Researcher: The target is a DUF2508 domain-containing protein, possibly just one domain of it, with this sequence: MFFRKRGKLRKEESDRLLRSIESMKERLDNEKHYVSHSVDPSDDVLARMRATESAYTFLLREARTQKMRQNKLVR

The starting design is a 73-residue minibinder: MSRTPLAEMVLRAVTAPDAVEAIIDILRAYYYGDGPPERGRLLLAVGEAILRHAGETSPEVERLMRQVRERVQ

This is the structural model for those sequences.
């Protein structure tokens, strides 16, 4: 007997986290691109990019933690 | 309704019109959720960066940041 509902819930959580990461990565790439093509980016623009980068780093660590939980469960 | 995952709260906080309120919500969710210290340290970094970008703060968010720092020491 398998715990199908539990596995489905974990997949849904993983998919939502993946979408959040993709969204944040796109935002970060756009902001980096803007900064790299700016002659003199303002402190505000730089601070926004740093905020996006911090959020992206958090999301990546959450994905790593979720992958570690999946590995323990599969084993 | 069901609780919003911290990942979604962080995503929304980057563009939130009220950065202080958004970070308060995140820190409360972490603190009362009793998550692992590494998560707390990352959320502190997120909060500091977002509040710096917004140029805003409040006694409430400063108190919560301090509380989380003490917990994740």
């Amino acid at each position: 007997m398998f715990f199908r509902k539990r596995g489905k819930l974990r997949k849904e959580e993983s998919d939502r986290l993946l979408r959040s990461i993709e969204s944040m990565k796109e935002r970060l790439d756009n902001e980096k691109h803007y900064v790299s093509h700016s002659v003199d980016p303002s402190d505000d623009v730089l601070a926004r990019m740093r905020a996006t980068e911090s959020a992206y780093t958090f999301l990546l660590r959450e994905a790593r933690t979720q992958k570690m939980r999946q590995n323990k469960l599969v084993r | 309704m069901s609780r919003t995952p911290l990942a979604e709260m962080v995503l929304r906080a980057v563009t939130a019109p009220d950065a202080v309120e958004a970070i308060i919500d995140i820190l409360r969710a972490y603190y009362y959720g009793d998550g692992p210290p590494e998560r707390g340290r990352l959320l502190l970094a997120v909060g500091e960066a977002i509040l710096r970008h917004a140029g805003e703060t409040s006694p409430e968010v400063e108190r919560l940041m301090r509380q989380v720092r003490e917990r994740v020491q």

How does it sit on the target?

Modeller: All the structures and binding changes here come from computation, with nothing measured at the bench. The binder lays helices 1 and 3 against a helical surface. On helix 1, Glu8 forms a salt bridge with target Arg16, Leu11 and Val14 share target Met24, and Leu6 and Val10 lean on target Phe58.

On helix 3, Arg39, Leu42 and Leu43 gather around that same phenylalanine, while Glu38 and Arg39 pair with target Arg61 and Glu62, respectively. Further along, Val46 meets target Ser54, Ala49 meets target Ala51, and His53 reaches target Ala47 and Arg48.

Researcher: What does L42S do?

Modeller: It is predicted to strengthen binding, and this mutant becomes the current lead. Leu42 rests against target Phe58 and Arg61, whereas serine only grazes them. Binder Arg39 also shifts its packing from target Phe58 to Glu62. A small polar residue may be an easier neighbour for the charged Arg61, though the contacts alone do not explain the gain.

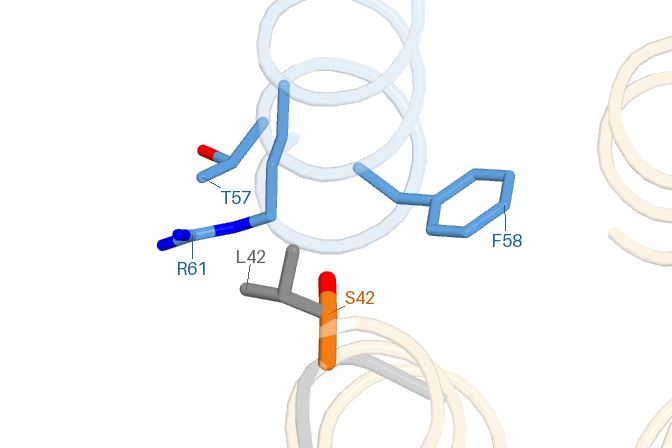
L42S is shown beside target Thr57, Phe58 and Arg61, with the old side chain in gray, the new one in orange and target residues in blue. In every panel, a dashed line is a polar contact in that particular model; the text goes by what most predictions agree on, which may be fewer bonds.

Researcher: With Ser42 in place, what about H53A?

Modeller: Predicted affinity increases, so Ala53 is kept too. Histidine lies against target Ala47 and Arg48 and hydrogen-bonds to the arginine. Alanine gives up that bond but still touches both residues. The likely reading is that a methyl group fits this spot more comfortably than a polar ring.

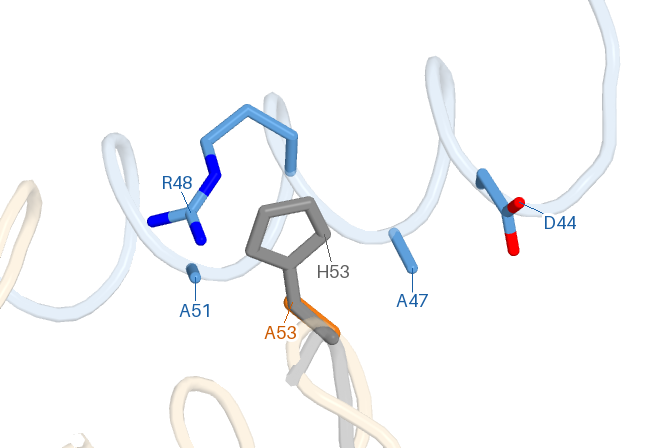
H53A is shown with target Asp44, Ala47, Arg48 and Ala51.

Researcher: And A53I at the same position?

Modeller: Computed binding goes down sharply, and alanine stays. Isoleucine keeps the contacts with target Ala47 and Arg48 and adds target Ala51. Touching more residues need not mean fitting better: its branched bulk may prevent the helices from settling close together.

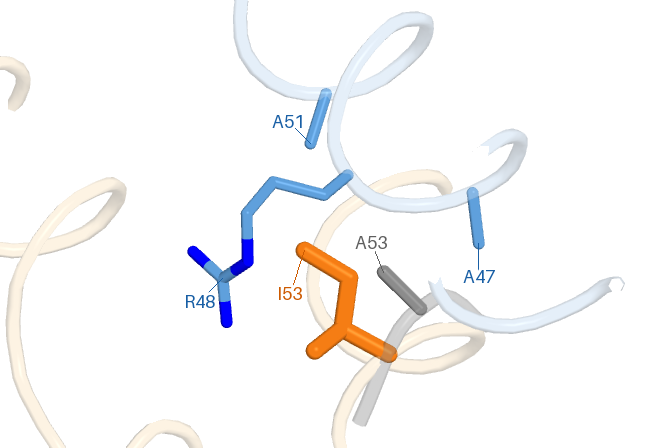
A53I is shown with target Ala47, Arg48 and Ala51.

Researcher: How does L6I+A53R fare?

Modeller: It is a poorer predicted binder than the current lead, so neither mutation is kept. On helix 1, Ile6 presses on target Phe58, which Leu6 only brushes in the lead, and binder Ser42 and Val46 also gain contact with that ring. Arg53 extends to target Ala51, as isoleucine does. Excess bulk at position 53 would fit both results, but the effects of these paired mutations cannot be separated.

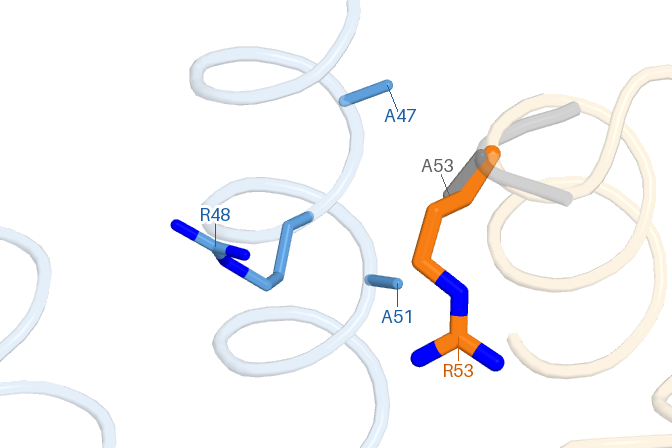
The A53R mutation is shown with target Ala47, Arg48 and Ala51.

Researcher: What happens with E38W, on helix 3?

Modeller: It is computed to be strongly unfavorable and is dropped. In the current lead, Glu38 has only marginal contact with target Arg61, while tryptophan lies against it. Aromatic rings can pair well with arginine, but this swap also removes a negative charge near a positive one. Even a loose electrostatic attraction may be worth more here than the added packing.

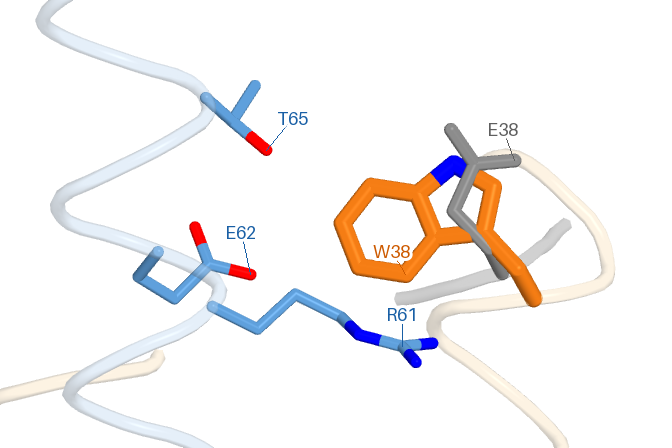
E38W is shown with target Arg61, Glu62 and Thr65.

Researcher: What about L43Y?

Modeller: Predicted affinity decreases steeply, so Leu43 remains. Leucine sits against target Phe58, but the tyrosine mutant cannot be placed reliably on the target, leaving no new contacts to interpret. Plausibly, a larger, rigid ring with a hydroxyl does not fit the nonpolar space that leucine fills.

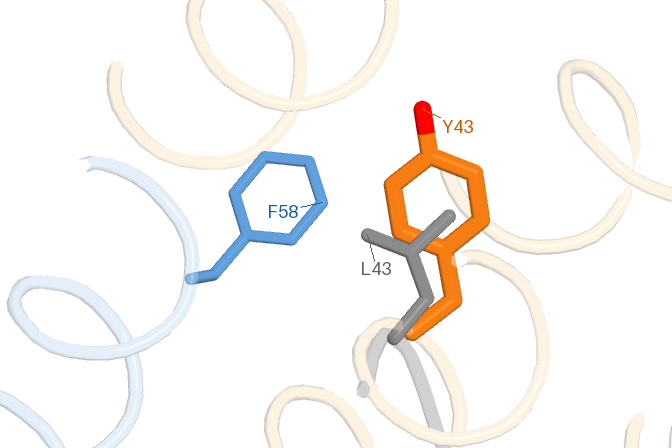
L43Y is shown near target Phe58, with the mutant overlaid on the earlier design's pose.

Researcher: How does V14L+A53I compare with the current lead?

Modeller: The pair is predicted to weaken binding and is set aside. Val14, on helix 1, touches target Met24 and has a backbone hydrogen bond with target Arg48. Leucine loses that bond, keeps Met24 and reaches target Ala51 and Ala55, while binder Leu11 loses its hold on Met24. Ile53 touches target Ala47 and Arg48, as alanine does. The drop is smaller than with A53I alone, so Leu14 may offset some of the harm, but its effect beside Ala53 is unknown.

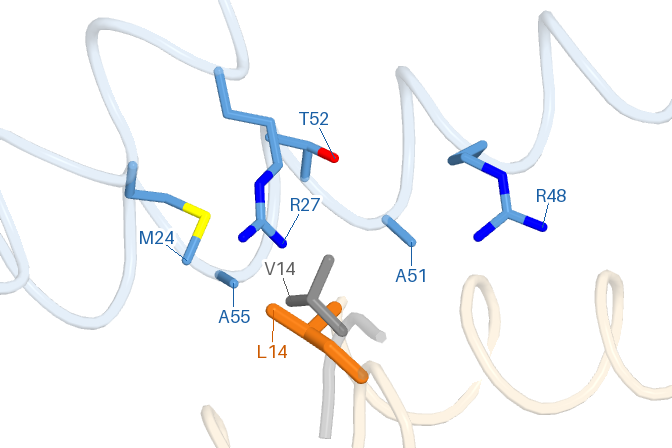
The V14L mutation is shown with target Met24, Arg27, Arg48, Ala51, Thr52 and Ala55.

Researcher: And A7F+L11E, both on helix 1?

Modeller: Computed binding goes up, and both join Ser42 and Ala53 in the current lead. Ala7 scarcely reaches target Leu17, Phe58 and Leu59. Phenylalanine spreads across target Glu13, Arg16, Leu17, Ser20 and Leu59. At position 11, leucine contacts target Ser20, Ser23 and Met24; glutamate lets go of Ser23, keeps the others and adds a hydrogen bond to Ser20. Binder Ser42 and Val46 also close onto target Phe58.

The ring probably fills an underused patch lined by leucines and the carbon stems of charged side chains, while the carboxylate suits a serine hydroxyl. Neither mutation appears alone, so the credit belongs to the pair.

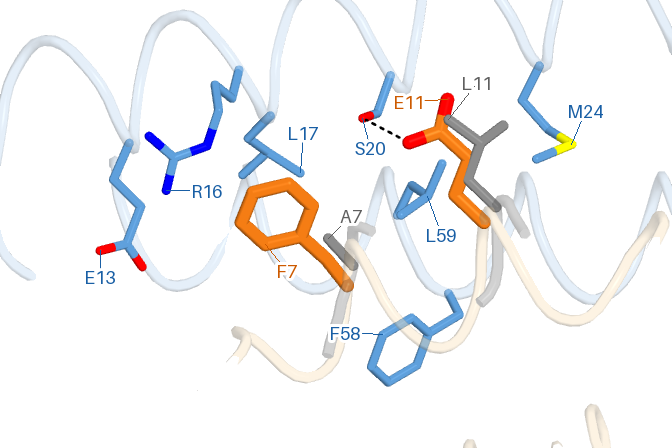
A7F+L11E is shown with target Glu13, Arg16, Leu17, Ser20, Met24, Phe58 and Leu59.

Researcher: What does A45G do on helix 3?

Modeller: Predicted binding is essentially unchanged, and the lead keeps alanine. Both residues only skim target Ser54. The methyl group appears to contribute little to the interface, and glycine's usual cost to a helix is not evident in this result.

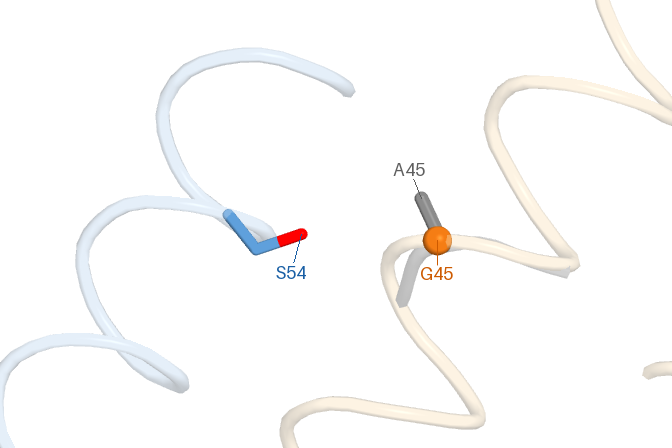
A45G is shown with target Ser54.

Researcher: And I50V, further along that helix?

Modeller: Computed affinity stays about level, so Ile50 is retained. Either side chain makes only glancing contact with target Ala51, which may be why trimming a carbon matters little. Binder Ser42 and Val46 lose their packing against target Phe58, while binder Pro5 picks up target Glu13, with no clear net effect.

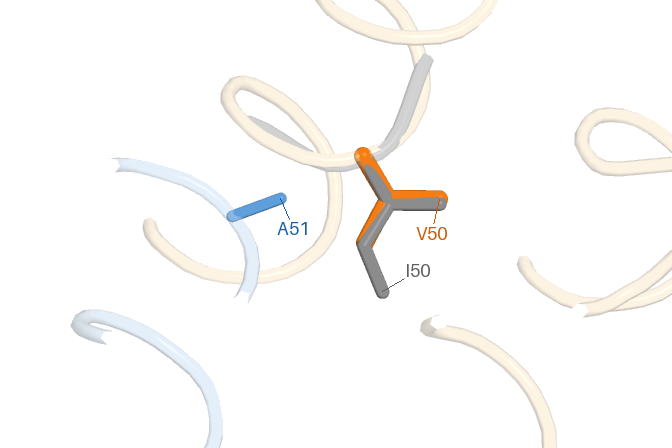
I50V is shown with target Ala51.

Researcher: How does F7W turn out?

Modeller: It is computed to be neutral, and Phe7 stays. Tryptophan covers the same patch, adds a hydrogen bond to target Glu13 and reaches target Glu62. Meanwhile, binder Glu11 loses packing against target Ser20, and the backbone hydrogen bond between binder Val46 and target Ser54 disappears. The gains and losses may cancel, and either aromatic ring seems to serve.

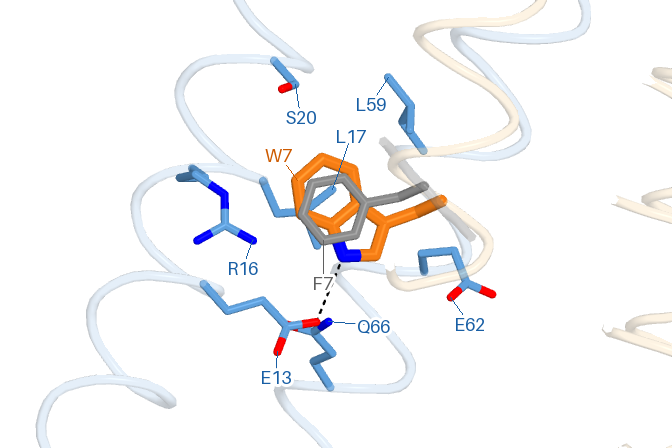
F7W is shown with target Glu13, Arg16, Leu17, Ser20, Leu59, Glu62 and Gln66.

Researcher: What about V46M, on helix 3?

Modeller: Predicted affinity decreases, so valine remains. Val46 nestles against target Ser54 and Phe58 and has that backbone hydrogen bond to Ser54. Methionine still touches Ser54, but loses the bond and trades Phe58 for target Ala55. Binder Phe7 also loses target Leu59, and binder Arg39 comes near the like-charged target Arg69. These distant changes suggest that the longer side chain nudges the whole binder out of position.

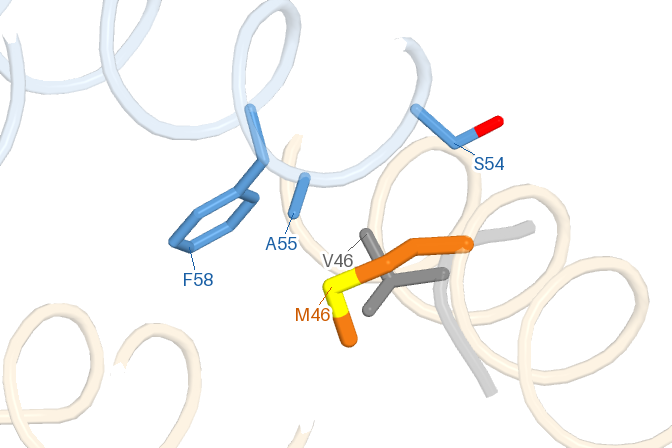
V46M is shown with target Ser54, Ala55 and Phe58.

Researcher: What is the result for I50Y?

Modeller: This mutant is a poorer predicted binder and is not carried forward. Isoleucine hardly meets target Ala51, whereas tyrosine presses on both Ala51 and Ala55. Binder Val14 gains contact with target Arg27, but the Val46 bond to target Ser54 is lost. Since valine is tolerated at position 50, the trouble is probably a large ring wedged against a flat, alanine-lined surface.

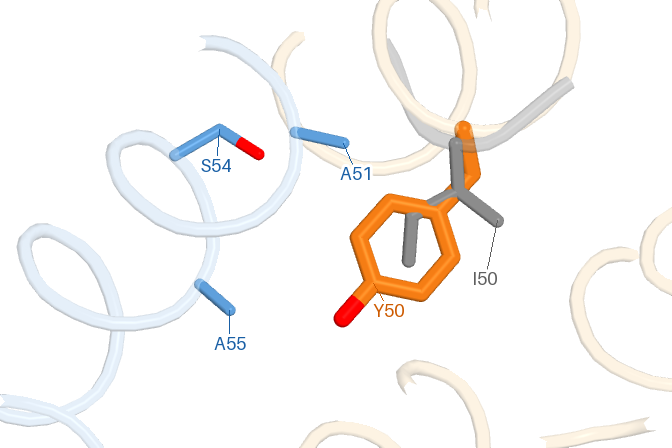
I50Y is shown with target Ala51, Ser54 and Ala55.

Researcher: And next door, A49W?

Modeller: Computed binding hardly moves, and the lead keeps Ala49. Alanine touches target Ala51, and tryptophan adds target Ala47 and Arg50. Binder Arg52 also meets Ala47, but Ser42 and Val46 stop packing against target Phe58, and the bond to target Ser54 goes. There seems to be room for a ring here, though the contact gained at one end of helix 3 may be paid for further back.

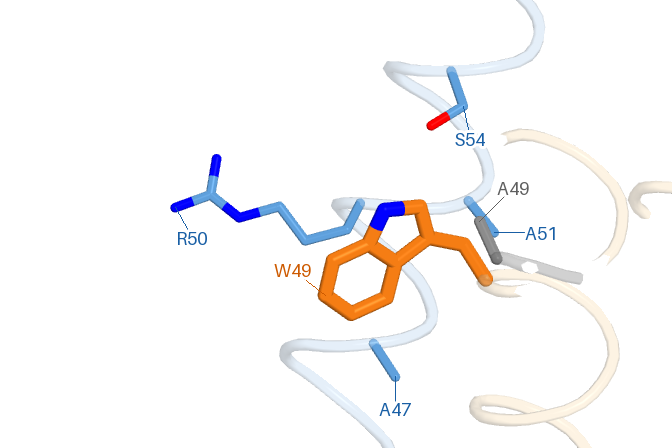
A49W is shown with target Ala47, Arg50, Ala51 and Ser54.

Researcher: What does S2T do?

Modeller: It makes no appreciable difference to predicted affinity and is not adopted. Position 2 lies in a loop near the binder's N terminus, and neither serine nor threonine has a consistent contact with the target, so the extra methyl presumably has nothing to act on.

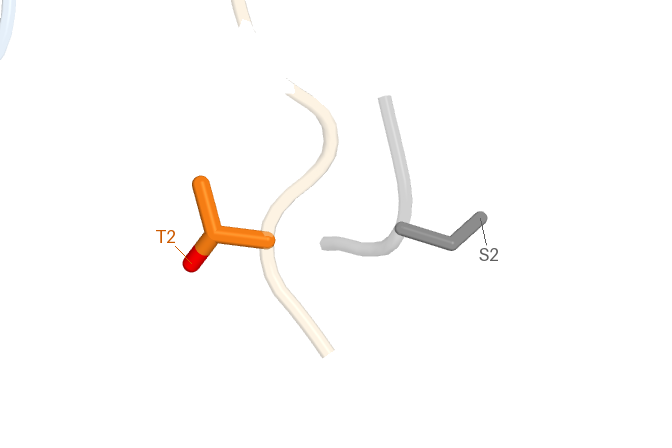
S2T is shown with the old binder overlaid on the new pose and no target residue near enough to draw.

Researcher: How about L6F, on helix 1?

Modeller: The mutant is a comparable predicted binder, so Leu6 stays. Phenylalanine turns a faint contact with target Phe58 into real packing, while binder Val46 loses its bond to target Ser54. Other binder side chains already surround Phe58, so further coverage may add little.

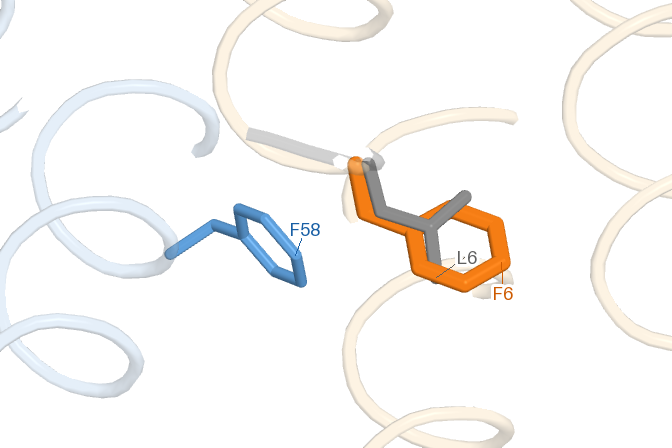
L6F is shown with target Phe58.

Researcher: And A45L?

Modeller: Predicted binding is again about the same, and alanine is retained. Despite its size, leucine still only brushes target Ser54. Elsewhere, binder Pro5 gains target Glu13, binder Arg39 approaches target Arg69, and Val46 loses its bond to Ser54. With glycine also tolerated, position 45 appears to lie at the rim of the interface.

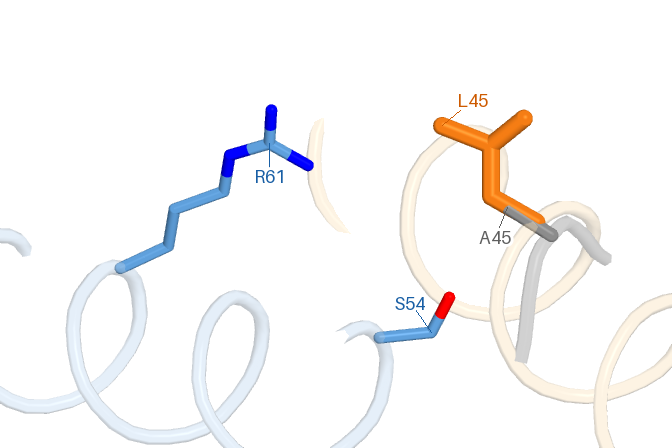
A45L is shown with target Ser54 and Arg61.

Researcher: Which design comes out best overall?

Modeller: The one carrying A7F+L11E+L42S+H53A, a far better predicted binder than the start, with a confidently modelled interface. Its sequence is: MSRTPLFEMVERAVTAPDAVEAIIDILRAYYYGDGPPERGRSLLAVGEAILRAAGETSPEVERLMRQVRERVQ

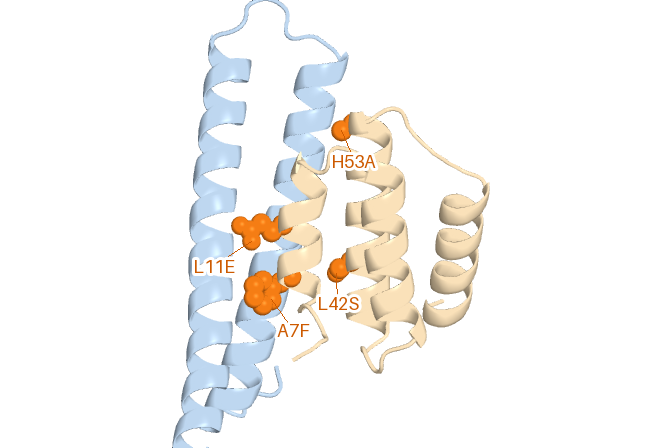
The whole final complex is shown with the target in pale blue, the binder in pale orange and the side chains that differ from the start as orange spheres.

Researcher: So what does this target want from a binder?

Modeller: On helix 1, the predictions favor an aromatic ring at position 7, over target Leu17 and Leu59, together with Glu11 hydrogen-bonding to target Ser20. Around them, the best design keeps Glu8 paired with target Arg16, Val10 against target Ala55 and Phe58, and Val14 against target Met24.

On helix 3, they favor compact side chains. Serine is preferred to leucine at position 42, where in the final complex it touches target Phe58 and hydrogen-bonds to target Arg61. Leu43 and Val46 supply aliphatic packing on Phe58, and alanine at 53 fits against target Ala47 and Arg48. Complementary charges flank this core, with Arg39 bridging to target Glu62 and Glu38 lying near target Arg61.

The predictions disfavor tryptophan at binder position 38, tyrosine at 43 or 50, methionine at 46 and bulky residues at 53. Positions 2, 6, 45 and 49 accept some variation without computed gain. Added bulk seems best placed at position 7, while the target's stretch from Ala47 to Phe58 appears to suit a helix whose side chains let it lie close.